Designing an antibody Fv against a HigA family antidote protein

How can one binder suit a surface where acidic and basic side chains lie among small nonpolar and aromatic ones? That is the problem posed by this helix-and-loop site on a bacterial addiction module antidote protein of the HigA family. All structures and binding outcomes here are computed, not measured.

Target: MIRVPTHREPTHPGEMLLEEFLQPMDITQRELAAAIHVPYQRINELVNKKRGVTPSTALRLARFFGVSADFWLNLQMRWDLFKAE

Starting design: VH: QVQLVESGGGVVRPGRSLRLSCAASGFTISKSSMNWVRQAPGKGLEWVAYITHVQALTYYRDSVKGRFTISRDDSKNTLYLQMNSLRTEDTAVYYCARDDKLEVNGQENYDAMGVWGLGTTVTVSS VL: DIVMTQSPLSLSVTPGEPASISCRSSQSLNEPDEDLDVDWYLQKPGHSPQLLIYLISNRFSGVPDRFSGSGSGTEYTLKISRVEAEDVGVYYCMQELYYKSTFGQGTKLEIK

The two are predicted to dock like this:
Amino acid sequence: MIRVPTHREPTHPGEMLLEEFLQPMDITQRELAAAIHVPYQRINELVNKKRGVTPSTALRLARFFGVSADFWLNLQMRWDLFKAE
Amino acid sequence: QVQLVESGGGVVRPGRSLRLSCAASGFTISKSSMNWVRQAPGKGLEWVAYITHVQALTYYRDSVKGRFTISRDDSKNTLYLQMNSLRTEDTAVYYCARDDKLEVNGQENYDAMGVWGLGTTVTVSS
Amino acid sequence: DIVMTQSPLSLSVTPGEPASISCRSSQSLNEPDEDLDVDWYLQKPGHSPQLLIYLISNRFSGVPDRFSGSGSGTEYTLKISRVEAEDVGVYYCMQELYYKSTFGQGTKLEIK
Repeated sequence: MIRVPTHREPTHPGEMLLEEFLQPMDITQRELAAAIHVPYQRINELVNKKRGVTPSTALRLARFFGVSADFWLNLQMRWDLFKAE
Repeated sequence: QVQLVESGGGVVRPGRSLRLSCAASGFTISKSSMNWVRQAPGKGLEWVAYITHVQALTYYRDSVKGRFTISRDDSKNTLYLQMNSLRTEDTAVYYCARDDKLEVNGQENYDAMGVWGLGTTVTVSS
Repeated sequence: DIVMTQSPLSLSVTPGEPASISCRSSQSLNEPDEDLDVDWYLQKPGHSPQLLIYLISNRFSGVPDRFSGSGSGTEYTLKISRVEAEDVGVYYCMQELYYKSTFGQGTKLEIK
């Protein structure tokens, strides 16, 4: 069961991607976009919280980083739930 | 002084092979994605190949895929292009180019070819 | 593959006058607010190419502010507000979609 913090904004999947994956691994947004076959601007918008992660993007990220697609989708769901309230 | 210098060009017959080298100085290529771009005589620029610095993933234009291999040796600070089964349409000046990490809206989040080599000439003729 | 078509292919400009070069893509992206990643390069006579503008409108380090870029969708423009003699050469737009980069055919700029 996913719990939404009552006093704190959850981590956007784009923030997670940038701060916990791209930056520590020294992967640029262009390099990721090339590797997962999405336009650069979609990665940039995701990282800047202007776009959410879709199931298609979650699967592509999961394949590239070796984590489950559920990891990305749960982040997106928690973000969407927080913003709806 | 940041510099890229290509070598290994020459005149060869169709079907033969050449290996191009691109020696970097003033920086280490280990942190940079790298490109090959060519220019046929009197013609425009044409992207050929791209290699990432993380995982060394490689990408090619369709017309060279299967014939050309981009590679890097970070310990020698050198980029390579192995060109097999050369055709007359591969005749060009070949440039190597470094992706620079560039700012958009105050953050380094874009890459573009900010450093270019001097070029080396490949001529494929019978 | 996306084809980038430049217009005009050749310009002859009096020093101090403006110049404008357009680049049109054969396709747009599927989303209404998605633009191509368009960069602009200059190749001066006898030299290697050099980056001028990246991601549509950002000037590369050391590029004078008389150079500007704009565009969206399928149409992208490089402008020079005041052409100087040092601006002669061939200008290329380039786009990248996924890993595939394609250049326009080039626009030669000369001084009258």

H: and L: mark the binder's heavy and light chains, and target residues have no prefix. Numbering is sequential along each chain.

1. Problem: Does the H:S33H, H:T52H variant bind more tightly than the starting design? Solution: No, predicted binding is far weaker. H:Ser33 in CDR-H1 hydrogen-bonds to Glu31, and H:Thr52 in CDR-H2 rests against the same residue. Two imidazole rings may crowd it, but the variant cannot be placed reliably, so the cause is uncertain. The start remains the working design.

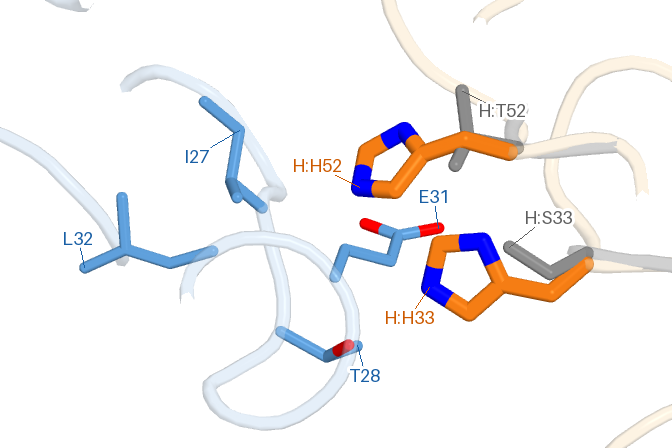
H:S33H and H:T52H, overlaid on the earlier pose near Thr28 and Glu31, with old side chains gray, new ones orange and target residues blue. Here and below, any dashes link polar atoms that lie close in one sampled model; the text goes by what most predictions agree on, which may be fewer bonds.

2. Problem: Would L:E96F disrupt binding? Solution: No, it enhances predicted binding. In CDR-L3, L:Glu96 forms a salt bridge with Arg30, while phenylalanine keeps only the packing. An aromatic face may suit this arginine better than a carboxylate, which is costly to strip of water. A like-charge approach between L:Glu34 and Glu45 also disappears. The substitution joins the working design.

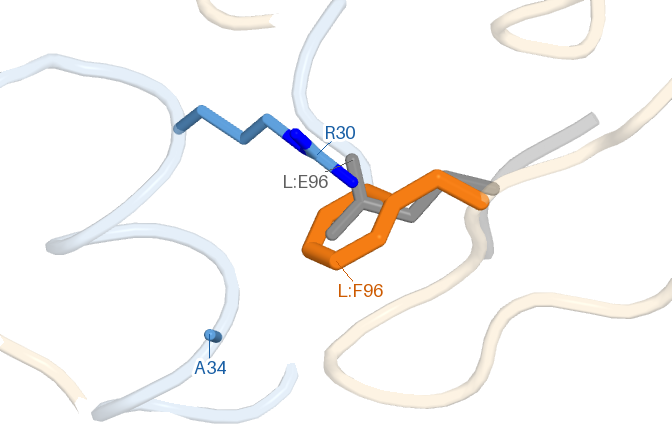
L:E96F beside Arg30 and Ala34.

3. Problem: Would H:H53Y with H:Y59M be a step backward? Solution: Yes, modelled binding worsens greatly. In CDR-H2, H:His53 hydrogen-bonds to Glu31 and the Asp26 backbone, and H:Tyr59 lies against Ala34. A longer tyrosine probably cannot reproduce the histidine's bonding geometry, but no dependable structure emerges, and either substitution could be responsible.

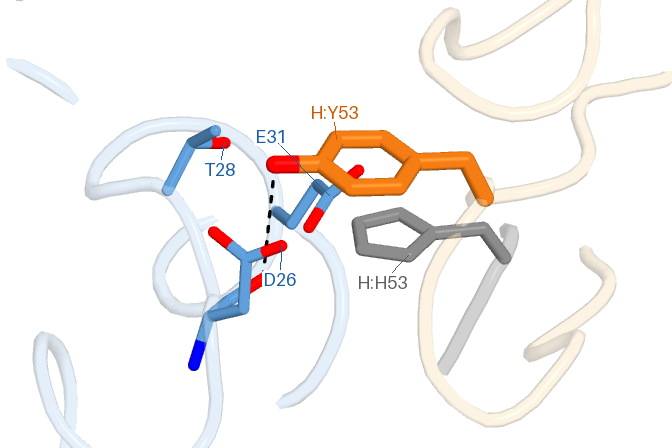
H:H53Y near Asp26, Thr28 and Glu31.

4. Problem: Does the H:L57Y variant bind more tightly than the working design? Solution: No, it is predicted to bind less tightly. H:Leu57 in CDR-H2 only grazes Ala35 and Phe64. Tyrosine settles against Phe64, but H:Gln55 loses its own contact there, so the ring seems to displace a neighbour's interaction.

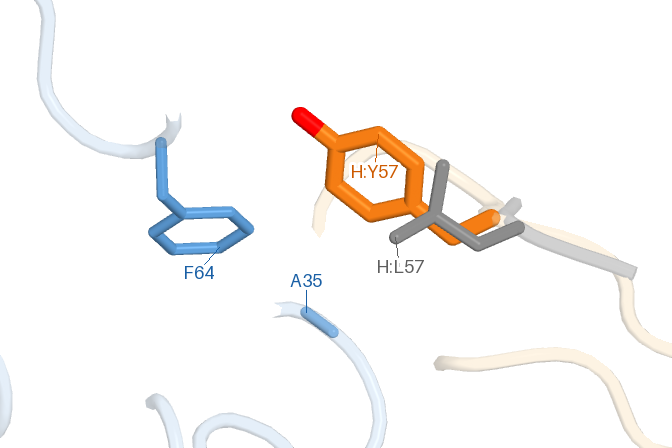
H:L57Y beside Ala35 and Phe64.

5. Problem: Would H:Y50T with H:D99E disrupt binding? Solution: No, computed binding looks undisturbed. In CDR-H3, the longer H:Glu99 turns a marginal contact with Arg30 into a salt bridge. Meanwhile H:Thr50 loses the tyrosine's faint touch on Glu31 and Ala34, and H:Asp111 stops packing against Arg30. Gains and losses may cancel, and neither substitution is kept.

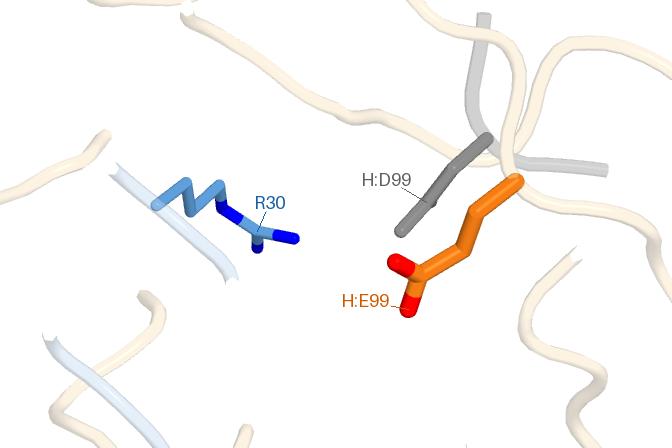
H:D99E beside Arg30.

6. Problem: Would H:T52L with L:N30L be a step backward? Solution: No, it is a predicted step forward. H:Thr52 has no stable contact in the working design, whereas leucine reaches Glu31 and Ala35. H:Gln55 also gains a hydrogen bond to the Phe64 backbone. In CDR-L1, neither L:Asn30 nor L:Leu30 consistently meets the target here. Added nonpolar packing by H:Leu52 is a plausible cause, though it is not tested alone. Both substitutions are carried forward.

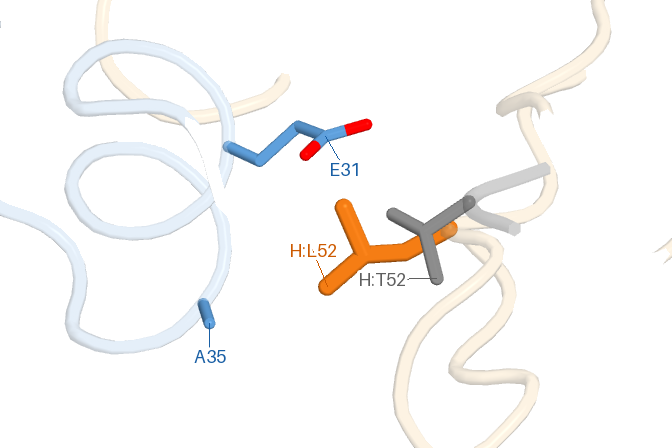
H:T52L beside Glu31 and Ala35.

7. Problem: Does the L:Y98L, L:Y99A variant bind more tightly? Solution: No, about as tightly in the prediction. In CDR-L3, L:Tyr98 covers His37, Val38 and Pro39, while leucine retains only His37. L:Ala99 merely brushes Ala34 and His37, where tyrosine rests on His37. New contacts, including H:Leu52 against Phe64, may compensate for the missing rings. The working design stays unchanged.

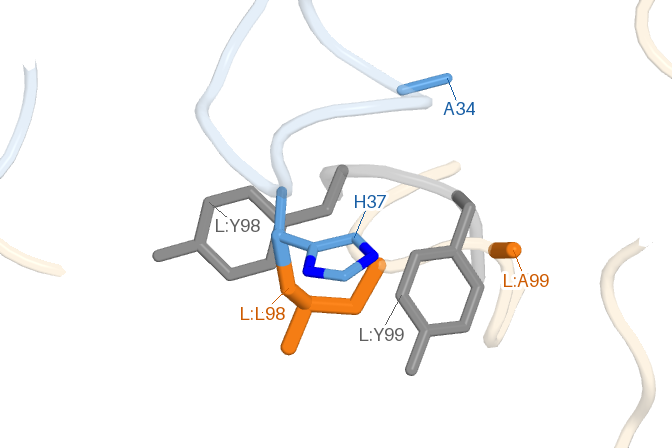
L:Y98L and L:Y99A near Ala34 and His37, with the old binder overlaid on the new pose.

8. Problem: Would L:E34T with L:Y99T disrupt binding? Solution: Yes, predicted binding weakens. L:Glu34 in CDR-L1 forms a salt bridge with Arg42, whereas neutral threonine lies against Pro39. The other substitution trades His37 for Ala34. Losing the acid may be the cost, although L:Glu31 picks up a bridge to Arg42 and the two substitutions cannot be separated.

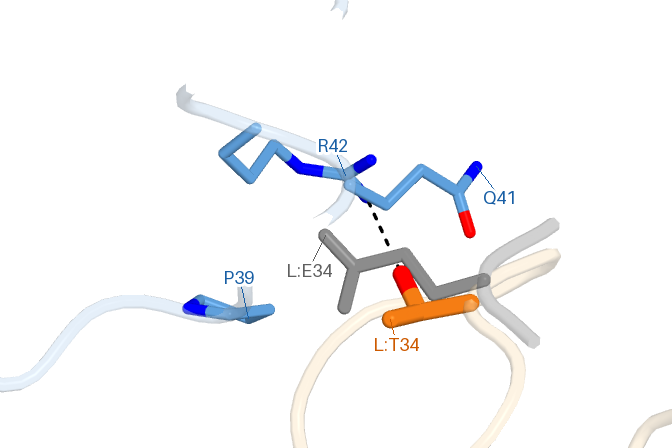
L:E34T near Pro39, Gln41 and Arg42.

9. Problem: Would H:Y110W with L:Y99G set this binder back? Solution: No, modelled binding improves. H:Trp110 in CDR-H3 meets Arg30 and Tyr40 as tyrosine does, but with a broader ring. L:Gly99 gives up His37 and just skims Ala34. Elsewhere, H:Leu57 settles on Ala35, H:Tyr59 hydrogen-bonds to the Ala34 backbone, and H:Gln107 to Gln29. Adding bulk in one loop while removing it from another may seat the binder better. Both substitutions enter the working design.

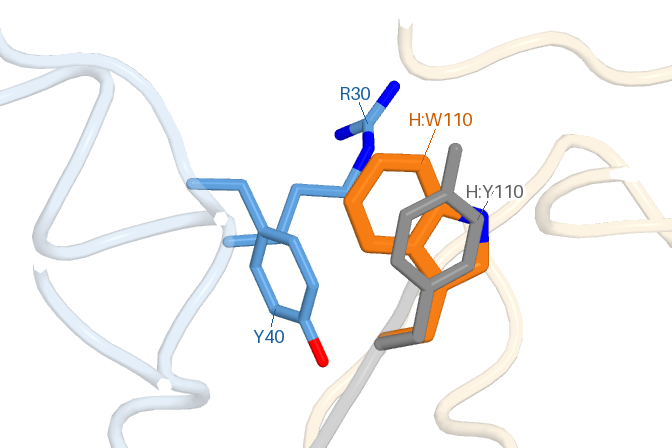
H:Y110W beside Arg30 and Tyr40.

10. Problem: Does the H:S33K, L:F96Y variant bind more tightly? Solution: No, it is expected to bind far less tightly. Lysine might seem a natural partner for Glu31, yet it hardly touches it, and the serine's hydrogen bond is gone. L:Tyr96 keeps the phenylalanine's contacts with Arg30 and Ala34, while Arg30 switches its salt bridge from H:Asp99 to L:Asp39. Lysine may be too long here, though the added hydroxyl could also contribute.

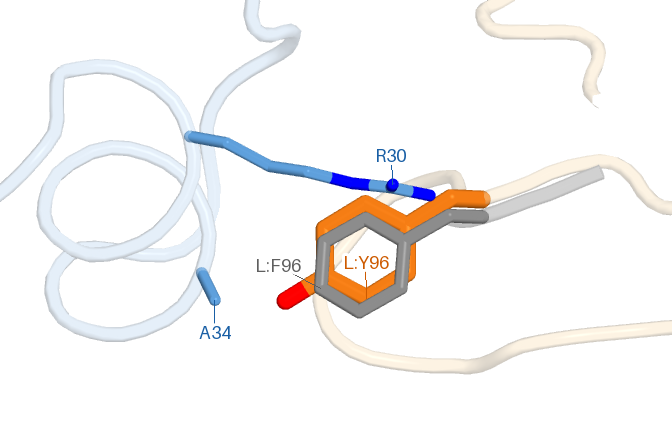
L:F96Y beside Arg30 and Ala34.

11. Problem: Would H:Y50D with H:L52N disrupt binding? Solution: Yes, computed binding is badly disrupted. H:Tyr50 lightly touches Arg30 and Glu31, and H:Leu52 sits against Glu31 and Ala35. Neither replacement holds a lasting contact. These short polar groups probably leave the target helix poorly covered.

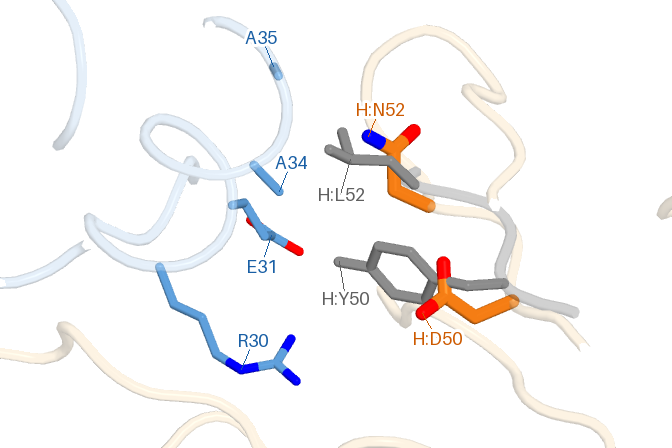
H:L52N and H:Y50D near Arg30, Glu31, Ala34 and Ala35.

12. Problem: Would H:K31S be a step backward? Solution: No, the prediction is more like standing still. H:Lys31 in CDR-H1 pairs with Asp26 in the starting design, but has no persistent contact in the working design. Serine has none either, so little appears to be at stake. The lysine stays.

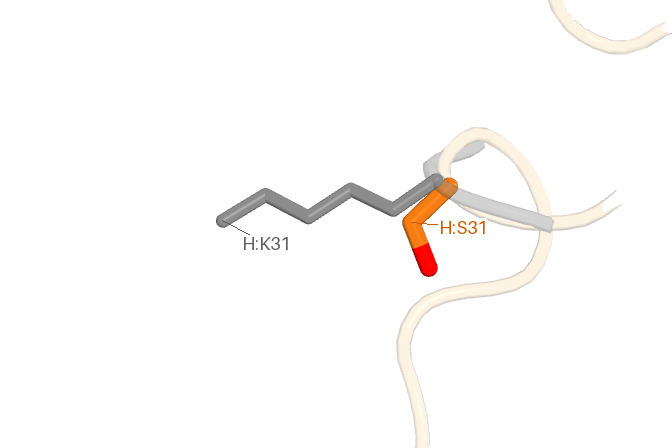
H:K31S, with no target residue close enough to draw.

13. Problem: Does the H:W110Y, H:D111Y variant bind more tightly? Solution: No, predicted binding is much weaker. H:Asp111 in CDR-H3 hydrogen-bonds to Thr28 and forms a salt bridge with Arg30. Tyrosine loses both, keeping Thr28 packing and a backbone hydrogen bond to Arg30. The H:Asp99 salt bridge also goes. Since H:Tyr110 still meets Arg30 and Tyr40, losing the small acid is the likelier cause, though the smaller ring may matter too.

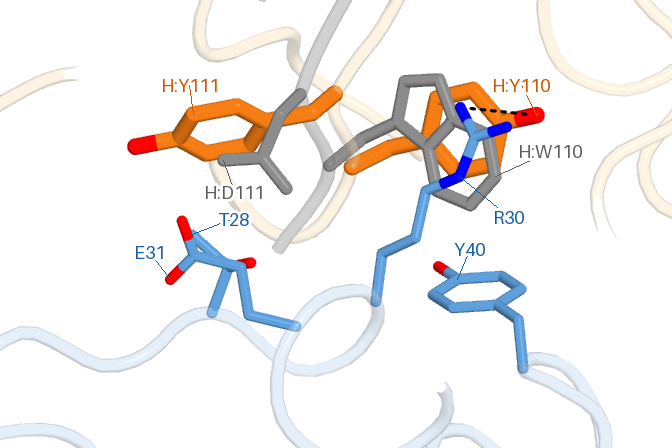
H:D111Y and H:W110Y near Thr28, Arg30, Glu31 and Tyr40.

14. Problem: Would H:S33G with H:L52R disrupt binding? Solution: Yes, modelled binding suffers severely. Glycine lacks the hydroxyl that bonds to Glu31, and arginine brings a long, charged chain where leucine meets Glu31 and Ala35. Either could spoil the fit, but the variant's placement is too uncertain to reveal its contacts.

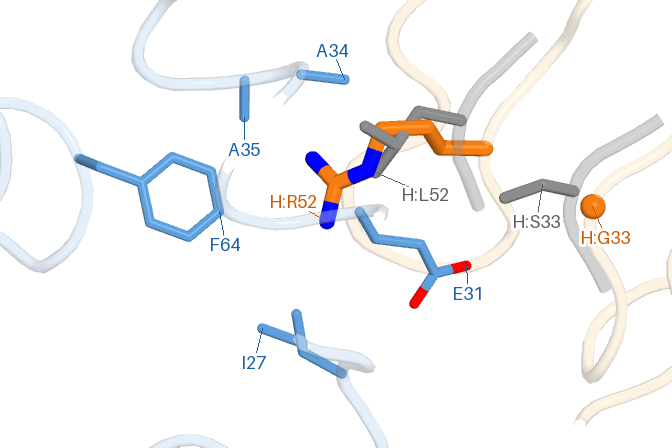
H:L52R and H:S33G near Ile27, Glu31, Ala35 and Phe64.

15. Problem: Would H:N109Y with L:Y98T be a step backward? Solution: Yes, predicted binding worsens. H:Asn109 in CDR-H3 hydrogen-bonds to Tyr40 and pairs backbone to backbone with Arg30. Tyrosine instead lies on Thr28 and shifts that pairing to Gln29, while H:Gln107 loses its bonds to Gln29 and Asn48. L:Thr98 retains His37 and Val38, which suggests, without proving it, that the cost lies in the rearranged CDR-H3.

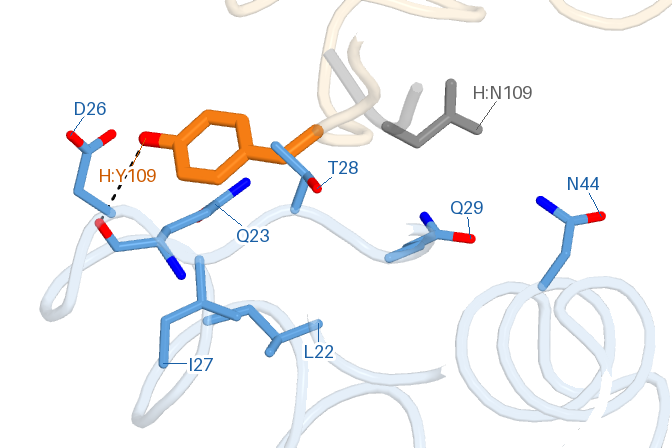
H:N109Y near Asp26, Thr28, Gln29 and Asn44.

16. Problem: Does the L:E31Q variant bind more tightly? Solution: No, computed binding is about the same. At this CDR-L1 position, acid and amide both only graze Arg42, so the charge seems to matter little. L:Glu34 loses its bridge to Arg51 without evident cost. The substitution is not kept.

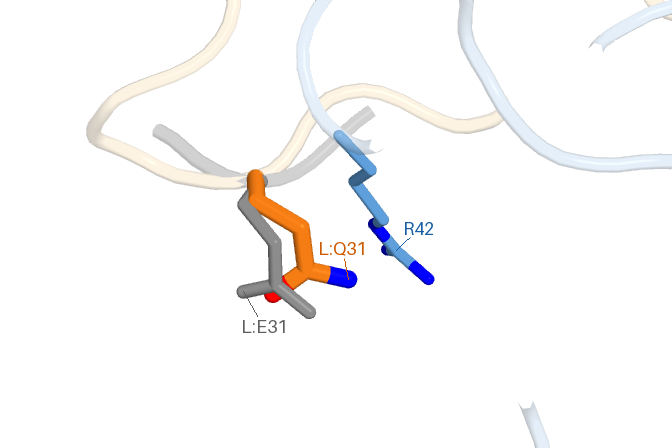
L:E31Q beside Arg42.

The best design overall is variant 9, which carries H:T52L, H:Y110W, L:N30L, L:E96F and L:Y99G. It is predicted to bind far better than the start, with a confidently modelled interface.

Final design: VH: QVQLVESGGGVVRPGRSLRLSCAASGFTISKSSMNWVRQAPGKGLEWVAYILHVQALTYYRDSVKGRFTISRDDSKNTLYLQMNSLRTEDTAVYYCARDDKLEVNGQENWDAMGVWGLGTTVTVSS VL: DIVMTQSPLSLSVTPGEPASISCRSSQSLLEPDEDLDVDWYLQKPGHSPQLLIYLISNRFSGVPDRFSGSGSGTEYTLKISRVEAEDVGVYYCMQFLYGKSTFGQGTKLEIK

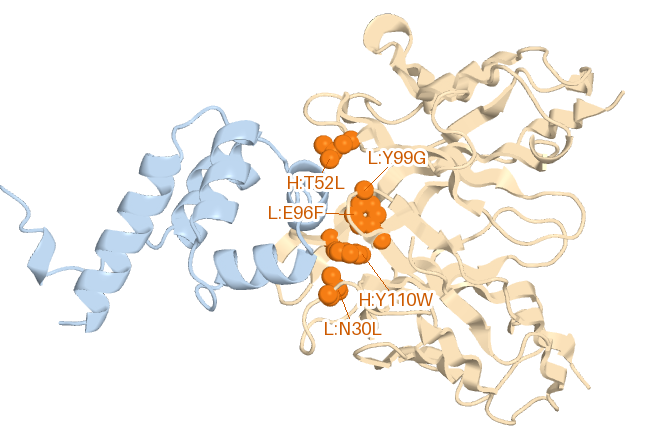
The final complex, with the target pale blue, the binder pale orange and side chains that differ from the start as orange spheres.

What does this target want from a binder? Around Arg30, the predictions favor aromatic faces at L:Phe96 and H:Trp110, together with acids at H:Asp99 and H:Asp111. Around Glu31, they favor hydrogen bonds from a small H:Ser33 and from H:His53, with nonpolar cover from H:Leu52. The amides H:Gln107 and H:Asn109 supply bonds to Gln29, Asn48 and Tyr40, and acidic L:Glu34 faces Arg42. Among the retained substitutions, only L:E96F is tested alone, so the other preferences are less certain.

H:Lys31 and L:Glu31 tolerate the neutral replacements tried, and the ring of L:Tyr99 appears dispensable. The predictions disfavor variants that put bulky rings or long positive side chains beside Glu31, shorten its nonpolar cover, remove the acid at H:Asp111 or L:Glu34, or replace H:Leu57 or H:Asn109 with tyrosine.